How does a small protein hold on to a surface that mixes nonpolar side chains, acidic groups and the exposed backbone of a strand? Covering the first releases water, but the other two need new partners for any water they lose. That is the problem posed by our target, a DUF469 domain-containing protein from Burkholderiaceae.

Here is the target: MKSSRRYNHRQRKKLHIGEYQELAFEVMADVAAPARQGDPEALLDRFLKEAIEANGLLMAGAIDDGQLSAYILLNAARGSVSAEQREAVEKWLQASGDFENVRVGPLRDAWYGVDQE

And here is our starting minibinder, 80 residues long: NRTLRLIRRIARFLARKYGVSDEDIDKAFNKVFPNEGDEPTEEKTREFIAKVTETIKKKDGDGVVVVLMVLLKIARRYNQ

Computed backbone of the complex, before any changes:
Amino acid sequence: MKSSRRYNHRQRKKLHIGEYQELAFEVMADVAAPARQGDPEALLDRFLKEAIEANGLLMAGAIDDGQLSAYILLNAARGSVSAEQREAVEKWLQASGDFENVRVGPLRDAWYGVDQE
Amino acid sequence: NRTLRLIRRIARFLARKYGVSDEDIDKAFNKVFPNEGDEPTEEKTREFIAKVTETIKKKDGDGVVVVLMVLLKIARRYNQ
Repeated sequence: MKSSRRYNHRQRKKLHIGEYQELAFEVMADVAAPARQGDPEALLDRFLKEAIEANGLLMAGAIDDGQLSAYILLNAARGSVSAEQREAVEKWLQASGDFENVRVGPLRDAWYGVDQE
Repeated sequence: NRTLRLIRRIARFLARKYGVSDEDIDKAFNKVFPNEGDEPTEEKTREFIAKVTETIKKKDGDGVVVVLMVLLKIARRYNQ
């Protein structure tokens, strides 16, 4: 983890560290059996609009063979996804009736995250 | 360019789940951004999204539904 104290304001903004860190998270879920008979494009679009965009978020995601995978980021020039937004997405999936086995990952750095280890 | 690296990283991340190698994503990336000084314009980023989506569908089948519009938001942040 880089210390933001060694960088000036302009450097922190360009590097997306310190107050310019952007946190994101992953989510995976299975499409429930009744919903697998429907249109996966419509299902993914509903998830995007109602769970992601409605909560000020963006996603890179896909549905294939009854499985949803998504990577979720904040829809803003600055800031990180909050724990409350992560929870809102999880609750939407759990309540939708169209998804099951919902798994939501930890908040991780979008710029330096998954490959840091 | 750090923004281009993030765009490529997200594409690789999603594509790996569907059997697409990093090399195949890198080929698509280099076709859209062949030059050292290239920038993630909206037009170029949309082209990259289309190529990544097509590559995933070739590997996994046309039934996969993909959304990569987050890459456009990332490109727009760079250009503001």

Every structure and change in binding here is a computational prediction, and none has been observed experimentally. Replacements are always in the binder, and each mutant is compared with the parent sequence, meaning the best design so far.

We begin with I10G+F13Y, and the sequence containing this pair is predicted to bind more loosely. In the parent sequence, both helix 1 residues rest against the target's Y71, and F13 also meets its E26. The mutant cannot be placed reliably. Glycine may cost both packing and helix stability, but we cannot separate its effect from the tyrosine's.

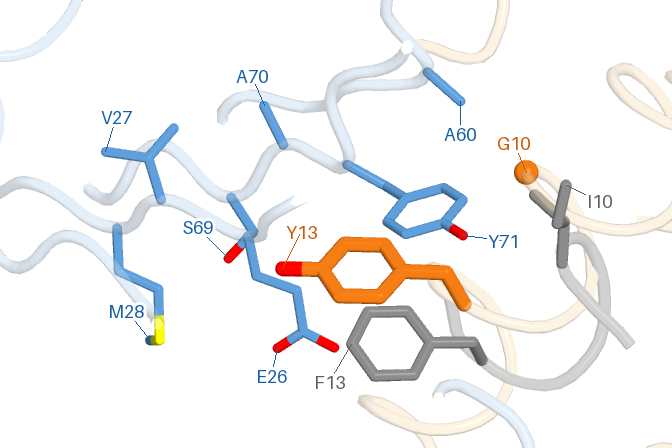
I10G+F13Y near target E26 and Y71, with old side chains gray, new ones orange and target residues blue. The close-ups each come from a single predicted structure, whose polar contacts are dashed; the description keeps to bonds found in a majority of the models.

So, L6V versus the parent sequence: the mutant is expected to bind more weakly. L6, in helix 1, leans on the target's W111. Valine is shorter and less comfortable in a helix, though without a dependable structure that explanation is only an inference.

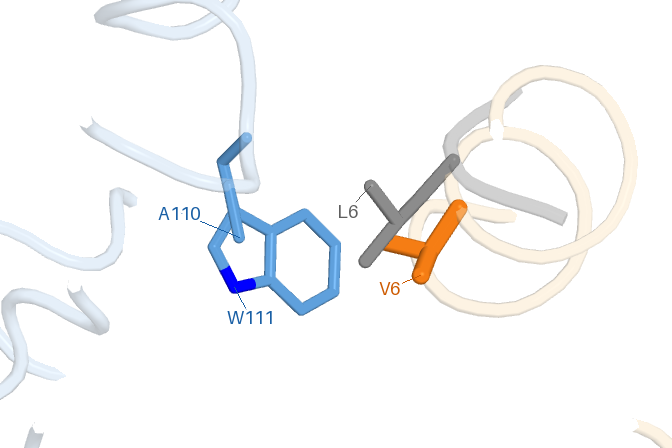
L6V beside target A110 and W111.

With V65G introduced, predicted affinity falls. V65 sits in the binder's short strand, touching target P40, E41 and L44 while its backbone hydrogen bonds to that of target I63. The mutant's position is uncertain, but glycine plausibly gives up the packing and makes the strand floppier.

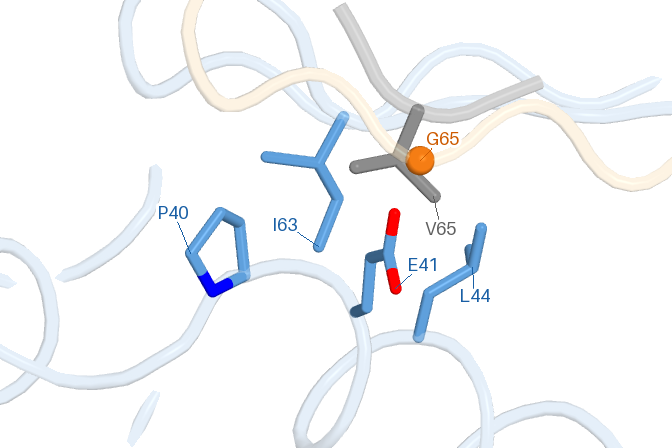
V65G among target P40, E41, L44 and I63.

For this binder, Y18W hinders computed binding. The helix 1 tyrosine lies against target A62 and D64. No trustworthy arrangement emerges for tryptophan, whose double ring may be too bulky here.

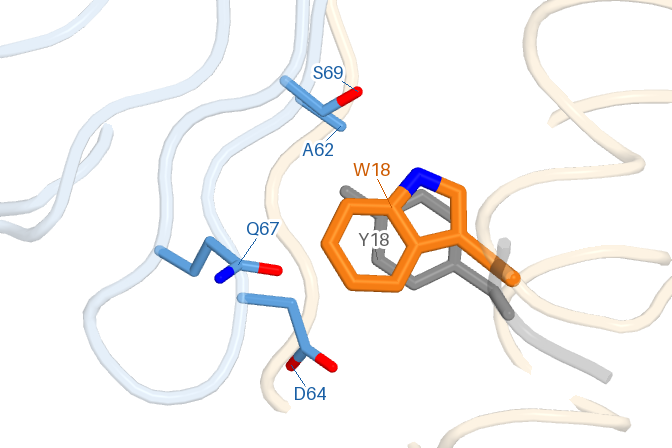
Y18W near target A62, D64 and S69.

Now we alter helix 1 by R16Y, and the modelled grip loosens. The arginine only grazes target D115, and the mutant's placement is unclear, so contacts explain little. Losing a positive charge near an acid could matter.

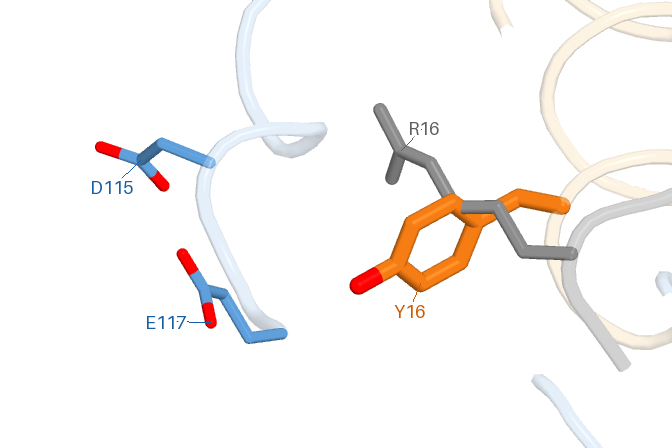
R16Y with target D115 and E117.

The sequence containing F13R+V67D is predicted to bind more tightly. R13 keeps the contact with target Y71 and adds a salt bridge to target E26, as suits a long carbon chain with a charged tip. D67 loses valine's packing against target L44 but keeps the backbone hydrogen bond to target G61. Elsewhere, binder Y18 and R77 gain hydrogen bonds to target S69 and N75 respectively, while R77 loses its salt bridge to target E22. The new ion pair is a tempting explanation, though neither replacement is tested alone. Both enter the parent sequence.

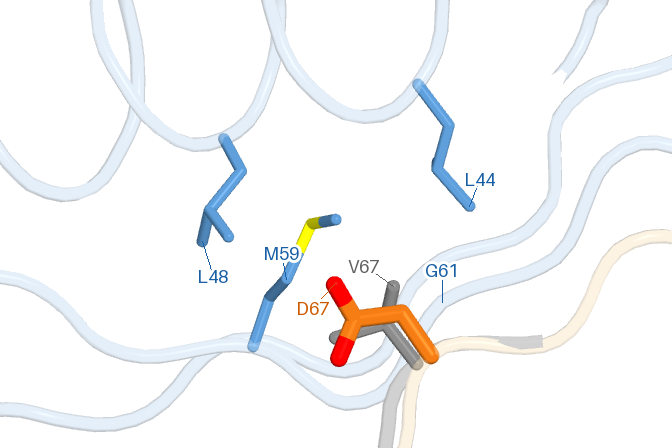
V67D near target L44, M59 and G61.

Set R2K+L68F against this new parent sequence, and the mutant's computed binding is weaker. At the start of helix 1, lysine trades a hydrogen bond to the backbone of target K14 for contacts with target W111 and Y112. In a binder loop, F68 settles onto target A60, which leucine only brushes. Binder R77 loses its bond to target N75, but the contacts give no clear explanation.

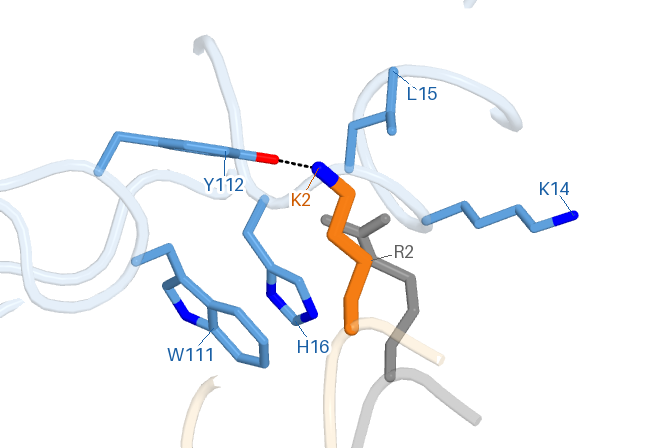
R2K among target K14, L15, W111 and Y112.

With L6M+K17G in place, predicted affinity falls sharply. Methionine still reaches target W111 and adds its neighbour A110. Glycine, however, gives up lysine's salt bridge to target E26 and its packing against target S69, and may destabilize helix 1. That makes it the likelier culprit.

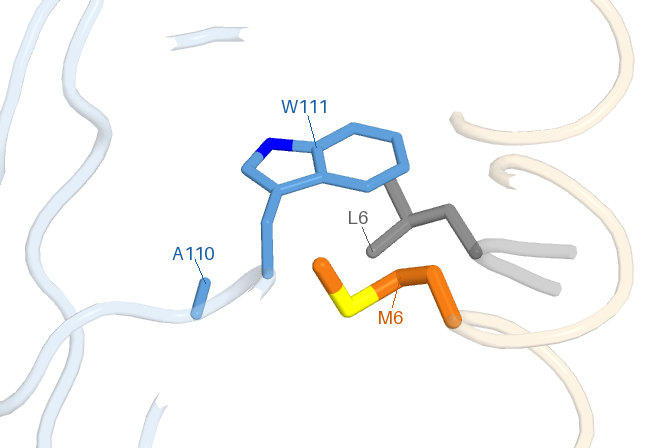
L6M beside target A110 and W111.

The pair R13V+V65R greatly hinders modelled binding. V13 still touches target Y71 but cannot pair with target E26, and binder Y18 loses its hydrogen bond to target S69. R65 retains the contacts valine makes there, so suspicion falls mainly on the missing salt bridge.

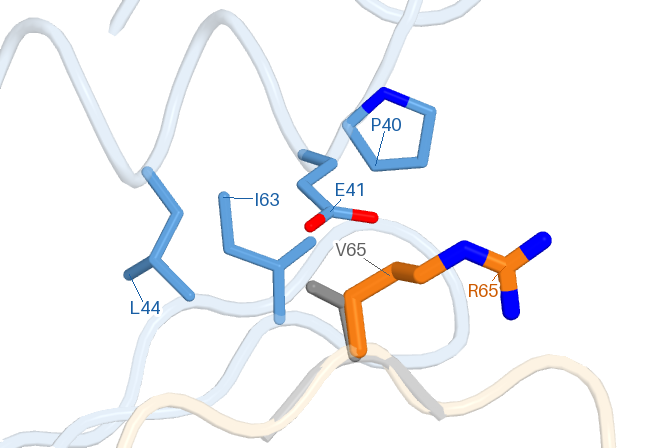
V65R near target P40, E41 and I63.

Alter the binder by I10K+Y78R, and its expected grip is much looser. In the parent sequence, I10 nestles against target Y71 and L73, while Y78, in helix 4, hydrogen bonds to target E22. We have no reliable picture of the mutant. Burying lysine's charge in a nonpolar patch is probably costly, although Y78R may contribute.

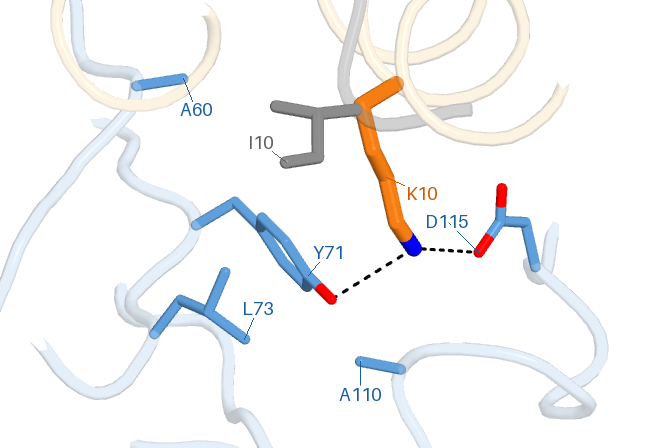
I10K facing target Y71 and L73.

The sequence containing L14Y is predicted to bind far more loosely. L14 extends from helix 1 onto target A60 and G61, small residues that allow a close approach to the strand. The mutant finds no convincing placement, perhaps because a large ring with a polar tip cannot fit that space.

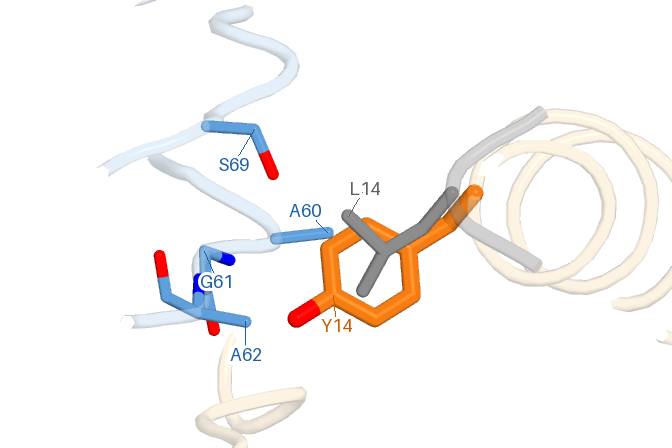
L14Y over target A60, G61 and A62.

So, K17Q+D60N versus the parent sequence: the mutant binds tighter in the model. Q17 stays against target S69, though the salt bridge to target E26 goes. In helix 3, neutral N60 replaces an aspartate close to another negative charge, the target's D64. Relief of that repulsion may outweigh the lost ion pair, especially as binder R13 already serves E26. We carry both replacements forward.

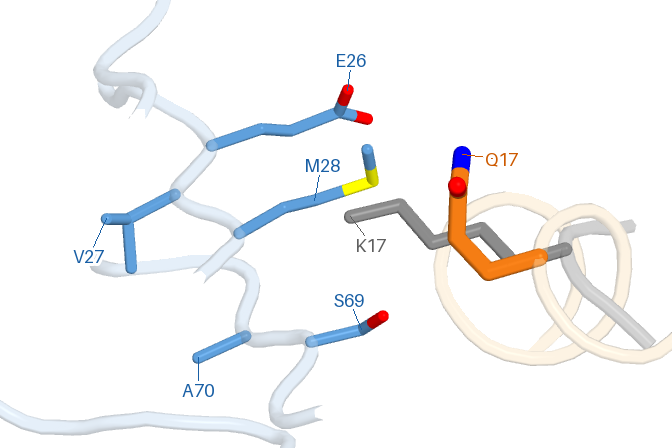
K17Q near target E26, S69 and A70.

With Y18A+V70A introduced, computed affinity drops. Y18 contacts target A62, D64 and S69, while alanine reaches nothing consistently. In helix 4, V70 spans target L58, M59 and A60, while alanine keeps only M59. Binder Q17 and N60 pick up contacts, but apparently too little to offset trimming both sites.

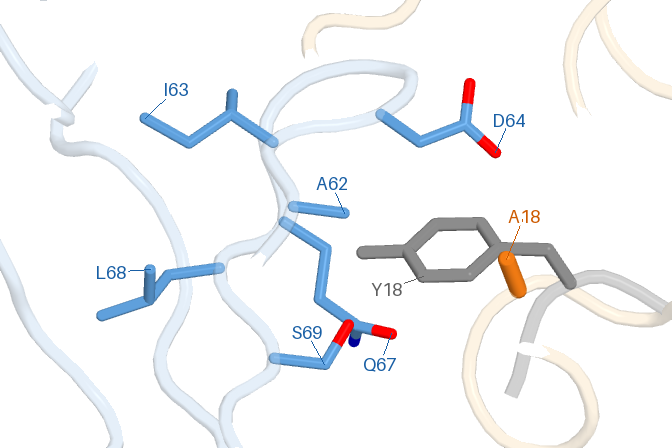
Y18A near target A62, D64 and S69.

For this binder, R13Y+V65F is predicted to hinder binding severely. Y13 keeps target Y71 but loses the salt bridge to target E26. F65 shifts its packing from target P40 to L44, and binder Y78 leaves target W111. Both mutants that remove R13 fare very poorly, which suggests that its charge matters, but notice that both also enlarge position 65.

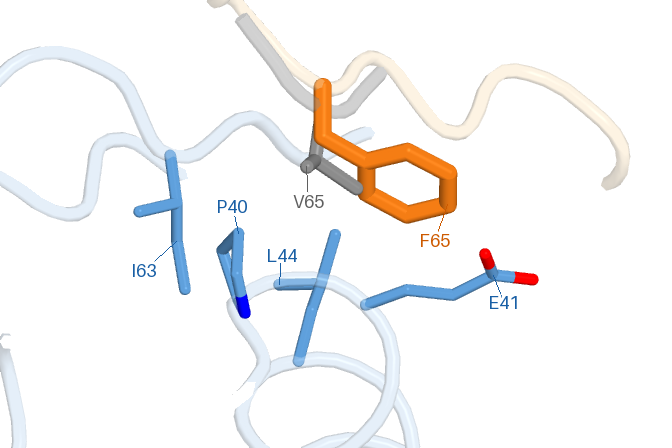
V65F among target P40, E41 and L44.

We alter the binder by R9A, and its modelled grip stays about as it is. This helix 1 arginine hydrogen bonds to the backbone of target A110, lies on its W111 and pairs with its D115. Alanine merely touches target V114, and binder Y78 loses contacts too. The contacts do not explain this tolerance, and the parent sequence keeps R9.

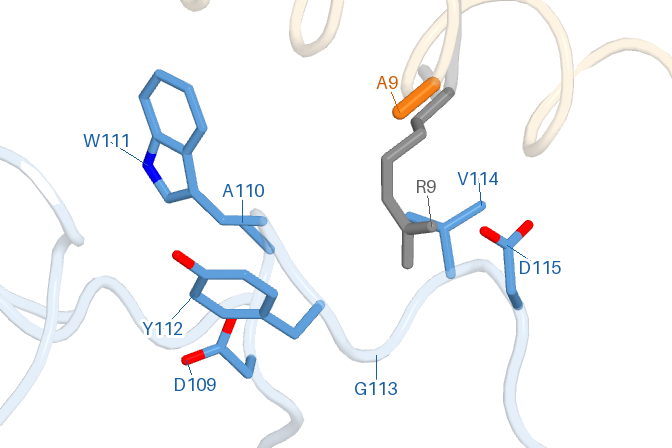
R9A near target A110, W111, V114 and D115.

The sequence containing Y18L is expected to bind more tightly. Leucine keeps the packing against target A62 while giving up tyrosine's other contacts, including hydrogen bonds to target A62 and S69. Next door, binder Q17 gains contact with target E26 and a hydrogen bond to the backbone of target A70, although binder Y78 loses its contacts. Recall tryptophan and alanine here: a medium-sized nonpolar side chain may seat the helix best. Y18L joins the parent sequence.

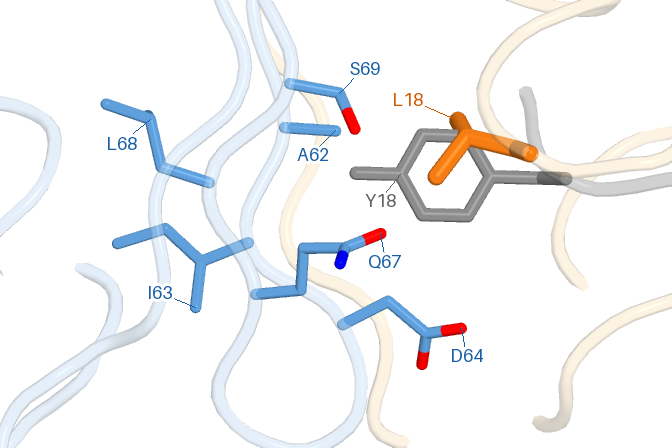
Y18L near target A62, D64 and S69.

Compare R5K+R16H with the parent sequence, and predicted binding is about the same. In helix 1, R5 skims target W111 and Y112, and R16 now forms a salt bridge with target D115. Neither new residue makes a lasting contact. Other arginines near D115 may compensate, including R13, which the earlier R16Y mutant lacks. The pair is not carried forward.

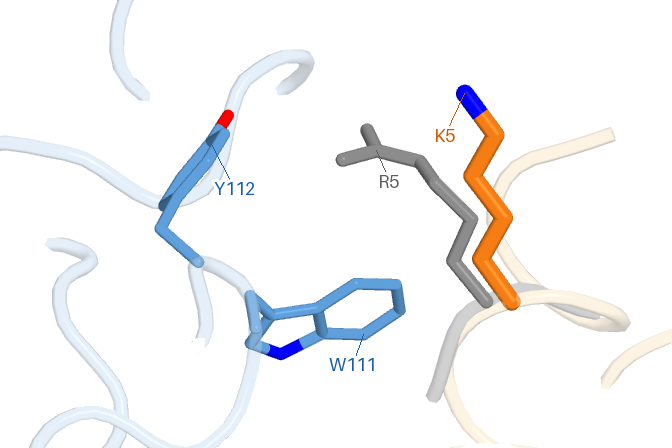
R5K beside target W111 and Y112.

The best design overall therefore carries F13R+K17Q+Y18L+D60N+V67D, and is predicted to bind far better than the start, with a confidently modelled interface.

Its sequence is: NRTLRLIRRIARRLARQLGVSDEDIDKAFNKVFPNEGDEPTEEKTREFIAKVTETIKKKNGDGVVVDLMVLLKIARRYNQ

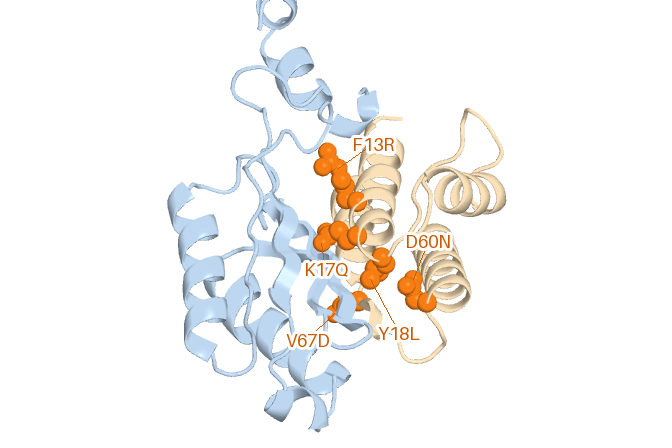
The whole final complex, with the target pale blue, the binder pale orange and side chains that differ from the start as orange spheres.

What, then, does this target want? The predictions favor a helix with closely fitted nonpolar side chains: binder L6 on target W111, I10 on target Y71 and L73, L14 on target A60 and G61, and L18 on target A62. Beside these they favor arginine at binder position 13, which in the best design covers target Y71 and pairs with its E26 and D115. Neutral amides at binder positions 17 and 60 do well together.

The binder's strand pairs through the backbones of V65 and D67 with target I63 and G61, and no mutant that replaces V65 does as well. Helix 4 completes the interface, with V70 across target L58 to A60 and R77 hydrogen bonding to target N75. Binder positions 5, 9 and 16 appear more forgiving once R13 is present.

The predictions argue against glycine at contact positions, oversized rings at binder positions 14 and 18, and probably a charge at position 10 or an acid beside target D64. They favor side chains whose size and charge match the local surface, even when that means fewer contacts.